Scientist: A tyrosine sits among lysines and arginines on a helical face of our target, 2-oxo-4-hydroxy-4-carboxy-5-ureidoimidazoline decarboxylase from Evansella.

The target sequence: MQEINEMNKNEFTACIGGVFEHSSAIAEAAWQHRPFQSLHELDNRLITAMYQSEPSTKLALLRAHPDLGTRMEISTASMQEQKNAGLTNLTEEEYHRFSLLNKSYTEKFGFPFIMAVKGQDKITILKKIESRLSNSSDVEMATGLKEVSKIVRFRLEALIDSSQRNGHRMHVERNN

The starting 78-residue minibinder: GEEEELEAELDRLFAELFRAYQRLSREEFKDFVRRFLRERGGLSDEEIDEIMEYFDEDEGPFFEELDLALEAFARARR

Here is the predicted structure of the unmutated complex.
Amino acid sequence: MQEINEMNKNEFTACIGGVFEHSSAIAEAAWQHRPFQSLHELDNRLITAMYQSEPSTKLALLRAHPDLGTRMEISTASMQEQKNAGLTNLTEEEYHRFSLLNKSYTEKFGFPFIMAVKGQDKITILKKIESRLSNSSDVEMATGLKEVSKIVRFRLEALIDSSQRNGHRMHVERNN
Amino acid sequence: GEEEELEAELDRLFAELFRAYQRLSREEFKDFVRRFLRERGGLSDEEIDEIMEYFDEDEGPFFEELDLALEAFARARR
Repeated sequence: MQEINEMNKNEFTACIGGVFEHSSAIAEAAWQHRPFQSLHELDNRLITAMYQSEPSTKLALLRAHPDLGTRMEISTASMQEQKNAGLTNLTEEEYHRFSLLNKSYTEKFGFPFIMAVKGQDKITILKKIESRLSNSSDVEMATGLKEVSKIVRFRLEALIDSSQRNGHRMHVERNN
Repeated sequence: GEEEELEAELDRLFAELFRAYQRLSREEFKDFVRRFLRERGGLSDEEIDEIMEYFDEDEGPFFEELDLALEAFARARR
């Protein structure tokens, strides 16, 4: 926490704000609440900044997320998350099914289907897309933001772990 | 099945709570949550009081207050 609490606004927004897909400026409101006493508090302030943002900012955040099961180039964080859920090795039939469902979802709601895929598999994910297609736009807007909050938590945890592991790995690699 | 139906209902209830949070003052929102838990969740006044004490003590961000209310609702439905 000390390193994060010493960041200026620009450093914080670039580093910590990166947990928001292509929407790092959202984190500026959270920076005002430094120093953070814990990772839990930092997470809460980031999520609060998202929920209190303007409707246009919320919509832009949702729209910035890549389709699940896409073969297009996406951010490193999104690629790792999809790889861990088994979405980077789809069969042609599976890829086609994801593509059709993603298209239907985006046509209906105006933003991509969003789900925190950590610990999930492709069968469960497909069922979720199908079931959520029946929801109203208001429900899907709220559900999408809730799923983004889960993604933010996972990315924040990974960012902290990556910082510790990279420092340790760099030290070990140089000595070995 | 039943777990999928509960999840869908919790998503709808979250959206309802989210809209209330955006419109209401903090005190009005806390009153809304008490009514929500009593009328929709069937929780007793004692159970509601215990939950609302966490709201006061935590003074946490929006999502923790909503997650706590939904968790209590889900427990009552089980």

Colleague: None of these binders has been made or tested; structures and outcomes alike are computed.

Scientist: Consider E7I/P61L/F63D in the binder. Does it raise, lower, or preserve predicted binding?

Colleague: It roughly preserves it, so the start remains the working design. Neither sequence docks convincingly, leaving no contacts to interpret.

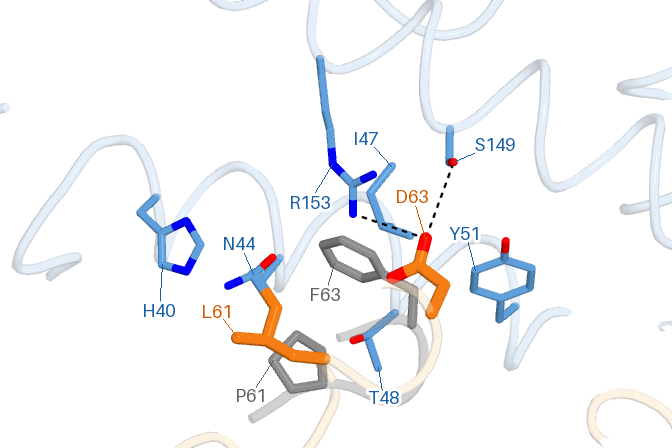
F63D and P61L, with old side chains gray, new ones orange, and target residues including N44, T48 and Y51 blue. In every panel, a dashed line is a polar contact in that particular model; the description keeps to bonds found in a majority of the models.

Scientist: Does the F14Q/A15E/R19E variant retain, exceed, or fall short of the working design's binding?

Colleague: It is predicted to fall short. Helix 1 becomes more polar and acidic, but without a reliable placement the cause is unclear.

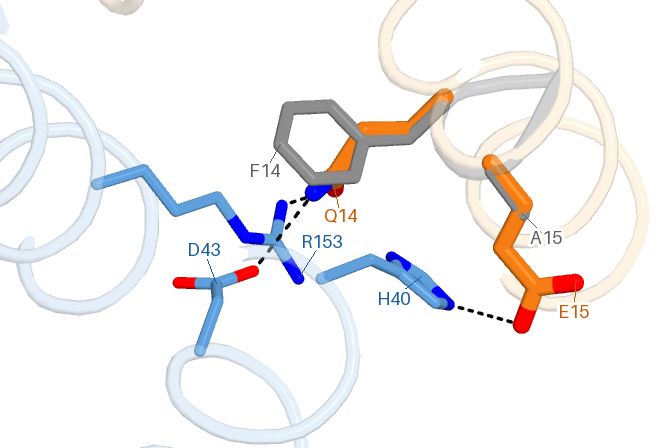
F14Q and A15E near target H40, D43 and R153, with the old binder laid onto the new pose.

Scientist: Does F18Y/E59D/P61A do anything to binding at all?

Colleague: Yes, it greatly strengthens predicted binding and becomes the working design. A defined interface appears. In helix 1, Y18 rests against target Y51, A142 and L145 and hydrogen-bonds to target K58, which phenylalanine's side chain cannot do. In helix 4, D59 hydrogen-bonds to target Q52 and, through the backbone, T48, while A61 meets target N44. Any of the three replacements could contribute.

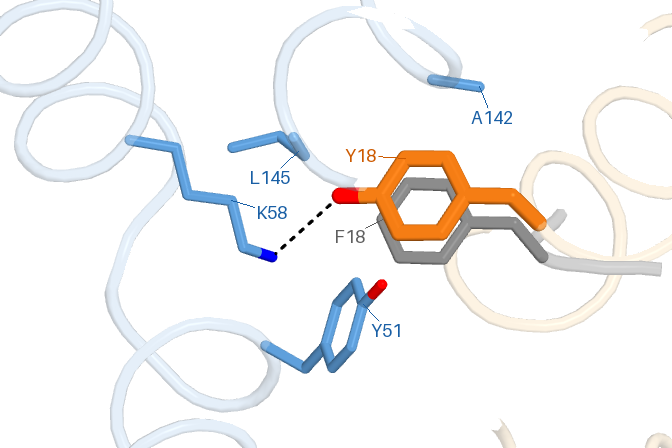
F18Y with target Y51, K58, A142 and L145.

Scientist: Consider R26T/E57Y/D59Q. Is binding raised, lowered, or preserved?

Colleague: Sharply lowered, in the model. Position 26 in helix 2 loses a faint contact with target Q52, while 57 in helix 3 keeps its backbone bond to target R45. Q59 keeps its hydrogen bonds but stops packing against target Q52. Binder D58 and E64 also lose contacts with target R45 and H40, respectively, suggesting a wider disturbance.

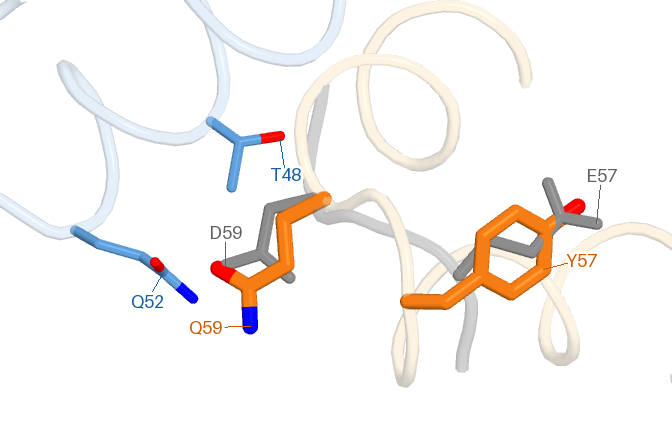
D59Q and E57Y with target T48 and Q52.

Scientist: Does F32Y/E64Y/D67E match, exceed, or trail the working design?

Colleague: It exceeds it in predicted binding and is carried forward. In helix 4, position 64 trades a hydrogen bond to target H40 and a salt bridge to target R153 for packing against both; aromatic rings often suit such flat groups. Position 67 trades its salt bridge with target K146 for packing. Y32 makes no lasting target contact.

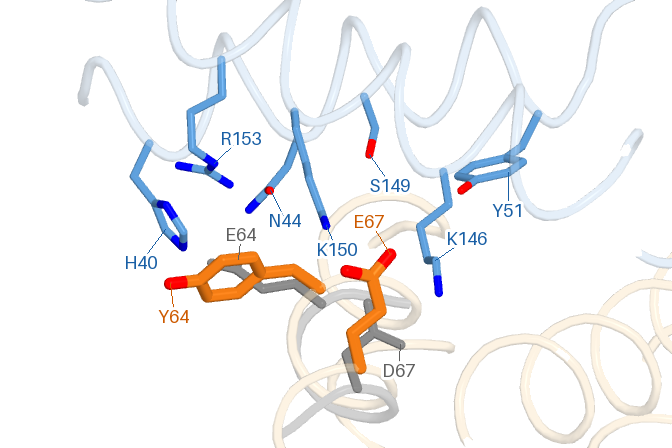
E64Y and D67E with target residues including H40, K146 and R153.

Scientist: Does Y21L/D58G/G60F affect binding?

Colleague: Yes, predicted binding weakens greatly, and the docking becomes uncertain. Previously, binder Y21 lay against target Y51, loop residue D58 paired with target R45, and both D58 and G60 hydrogen-bonded to target T48. Losing the aspartate or crowding the glycine's place could spoil that fit.

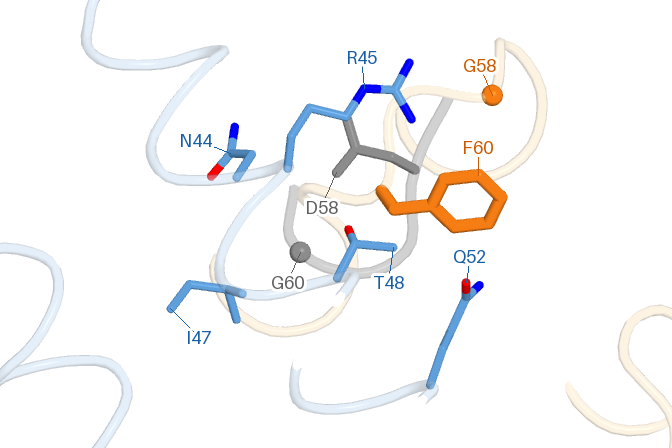
G60F and D58G laid onto the earlier design's pose, near target N44, R45 and T48.

Scientist: Consider L10E/Y54L/A72R. Does binding rise, fall, or hold?

Colleague: It is predicted to rise, and this becomes the working design. Position 10 only grazes target K146 before and after, and the other two make no steady target contact, so the interface doesn't explain the gain.

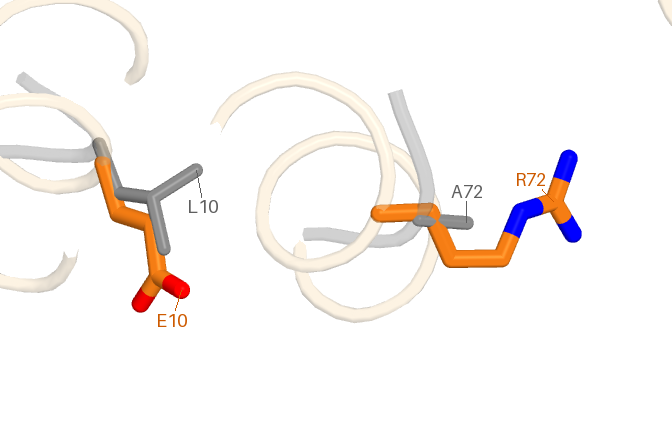
L10E and A72R, with no target residue close enough to draw.

Scientist: Does F14L/D59Y/E67D retain, exceed, or fall short of that binding?

Colleague: It falls far short in the prediction, with no dependable placement. Binder F14 had nestled against target Y51, A142 and K146, D59 against target T48, and E67 against target K146. Leucine may underfill its site, or tyrosine overfill its own.

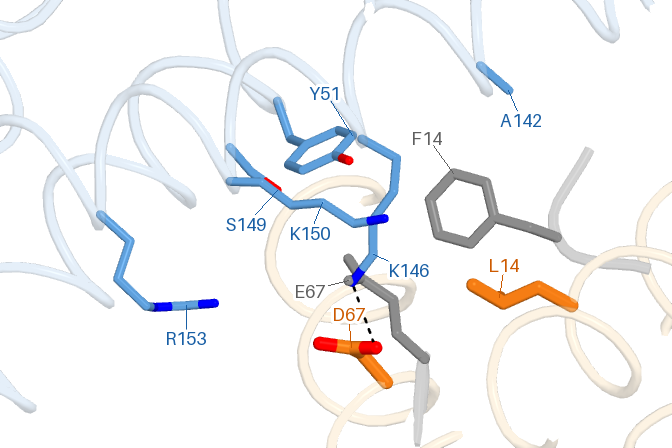
E67D and F14L with target residues including Y51, A142 and K146.

Scientist: Does G1S/Q22E/A74V change binding at all?

Colleague: Yes, it strengthens modelled binding, and all three replacements stay. E22 in helix 1 now brushes target K58, and binder Y18 regains its hydrogen bond to that lysine, which had lapsed. The nearby negative charge may help position the lysine, though S1 and V74, without steady target contacts, could act indirectly.

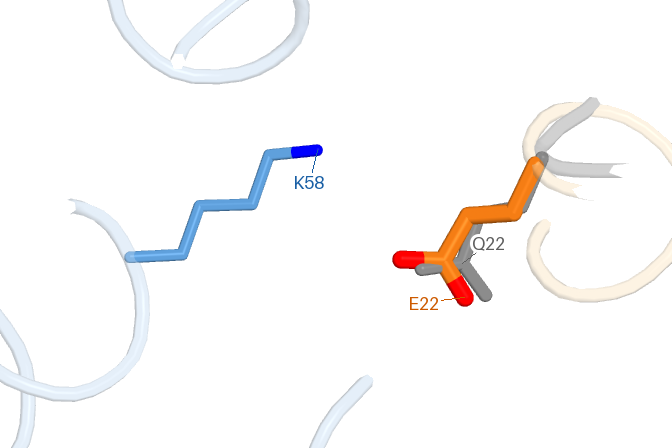
Q22E with target K58.

Scientist: Consider D58G/A61P/E67D. Does it raise, lower, or preserve binding?

Colleague: It lowers predicted binding greatly. Glycine gives up D58's contacts with target N44, R45 and T48, position 61 shifts from target N44 to T48 and Y51, and binder D59 lets go of target T48 and Q52. New salt bridges, including one from D67 to target K146, apparently cannot compensate.

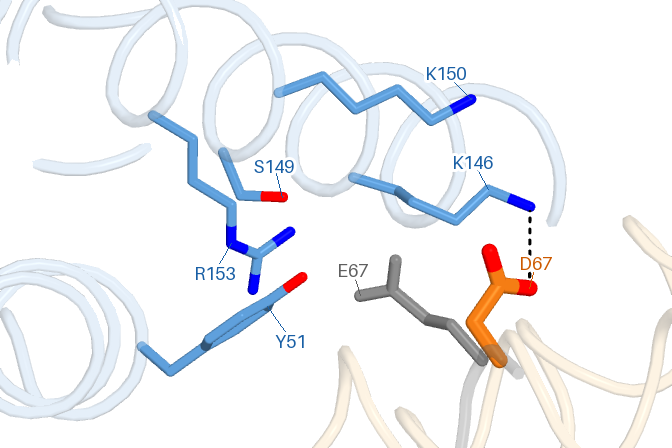
E67D with target residues including K146, S149 and K150.

Scientist: Does D11N/Y64D/E67K equal, surpass, or fall short of the working design?

Colleague: Its computed binding falls short. In helix 1, position 11's salt bridge with target K146 becomes a hydrogen bond. D64 forms a salt bridge with target R153 but loses the ring's packing there and on target H40. K67 still lies against target K146, where like charges may repel.

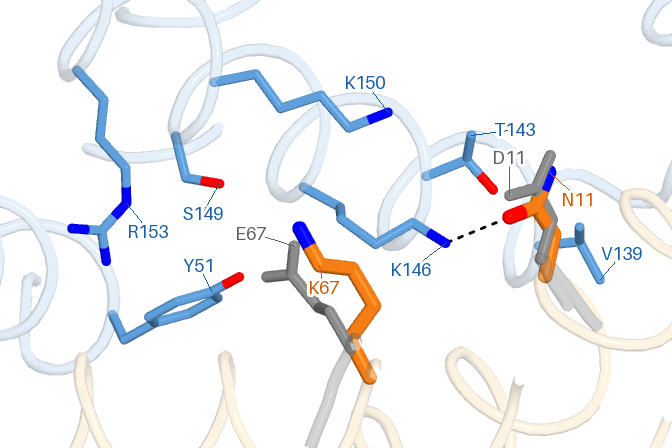
E67K and D11N with target residues including T143, K146 and K150.

Scientist: Does D11N/Y21F/E57K do anything to binding?

Colleague: Yes, it is predicted to weaken it severely. N11 again forfeits the salt bridge, F21 scarcely reaches target Y51, and K57 loses a marginal contact with target R45, perhaps through repulsion. Binder D58 loses packing and D59 its backbone bond to target T48, so the damage may spread beyond the replacements.

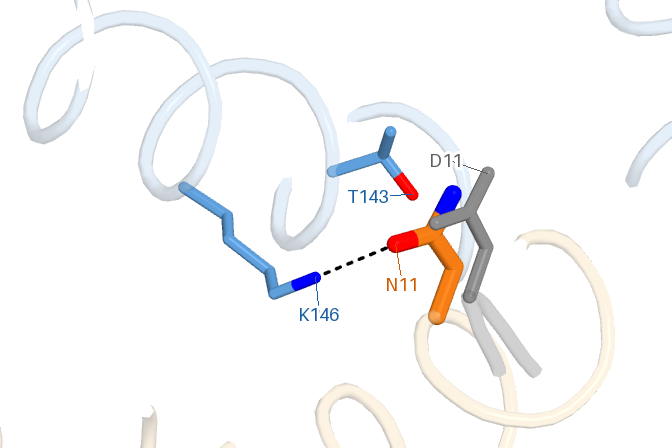
D11N with target T143 and K146.

Scientist: Consider E57Y/D59Q/Y64E. Is binding raised, lowered, or preserved?

Colleague: Lowered, by prediction. Y57 gains a backbone bond to target R45, but binder D58 loses its salt bridge there, and Q59 leaves target T48. E64 hydrogen-bonds to target H40 instead of packing against it. Both variants containing E57Y/D59Q fare worse, though neither separates the pair.

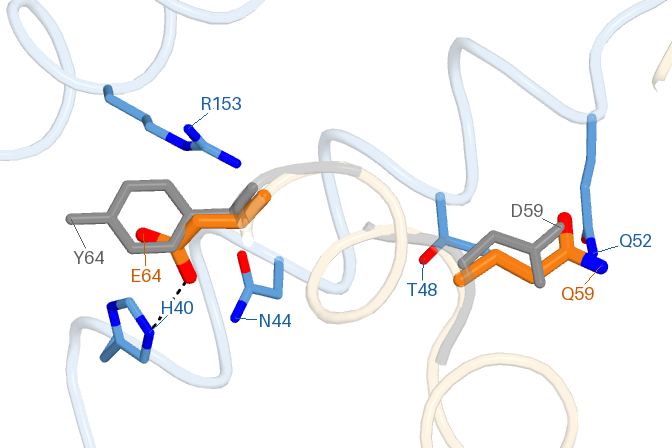
D59Q and Y64E with target residues including H40, T48, Q52 and R153.

Scientist: Does D11L/F14H/R19P retain, exceed, or fall short of the working design's binding?

Colleague: It is expected to fall far short, with no settled binding mode. It removes the charges that paired binder D11 with target K146 and binder R19 with target D138, and makes the ring at 14 more polar. Proline may also disrupt helix 1.

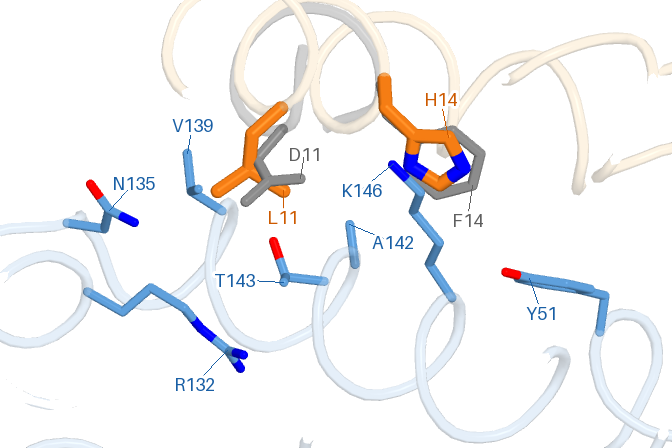
F14H and D11L with target residues including A142, T143 and K146.

Scientist: Does A15N/D58H/E67K have any effect on binding?

Colleague: Yes, modelled binding is much weaker, and the placement unreliable. Binder A15 had fitted against target V139, where a larger polar group may be awkward. H58 removes the acidic partner of target R45, and K67 puts positive charge at a position that faced target K146.

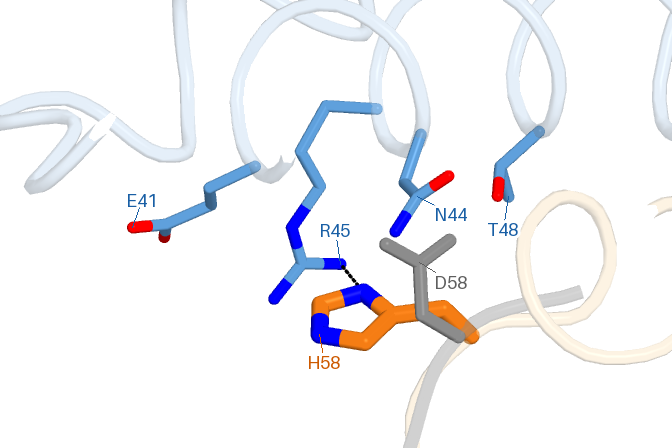
D58H with target E41, N44, R45 and T48.

Scientist: Which design comes out best overall?

Colleague: The working design reached with G1S/Q22E/A74V, which also carries F18Y/E59D/P61A, F32Y/E64Y/D67E and L10E/Y54L/A72R. It is predicted to bind far better than the start, through a confidently modelled interface.

Its sequence: SEEEELEAEEDRLFAELYRAYERLSREEFKDYVRRFLRERGGLSDEEIDEIMELFDEDDGAFFYELELALERFVRARR

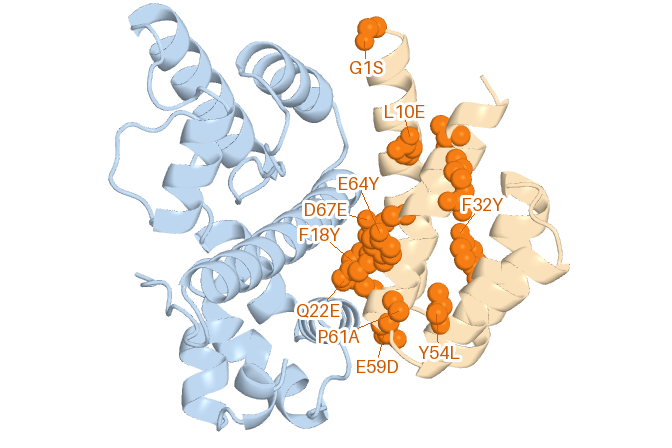
The final complex, with the target pale blue, the binder pale orange, and side chains that differ from the start as orange spheres.

Scientist: What does this target want from a binder?

Colleague: The replacements come in groups, so single-position preferences are inferences. On binder helix 1, the predictions favor aromatic F14, Y18 and Y21 over the target patch around Y51 and A142, with Y18 reaching target K58 and small A15 against target V139. Binder E7, D11 and R19 add salt bridges to target K128, K146 and D138, respectively.

In the loop and helix 4, they favor short acidic D58 and D59, then small G60 and A61, against target N44, R45, T48 and Q52. Further along, they favor binder rings F63 on target Y51 and Y64 on target H40 and R153, with E67 beside target K146.

They disfavor removing the ring at binder position 14 or 64, losing the aspartate at 11 or 58, enlarging 59 or 60, putting lysine at 57 or 67, and placing proline in the contacting helices.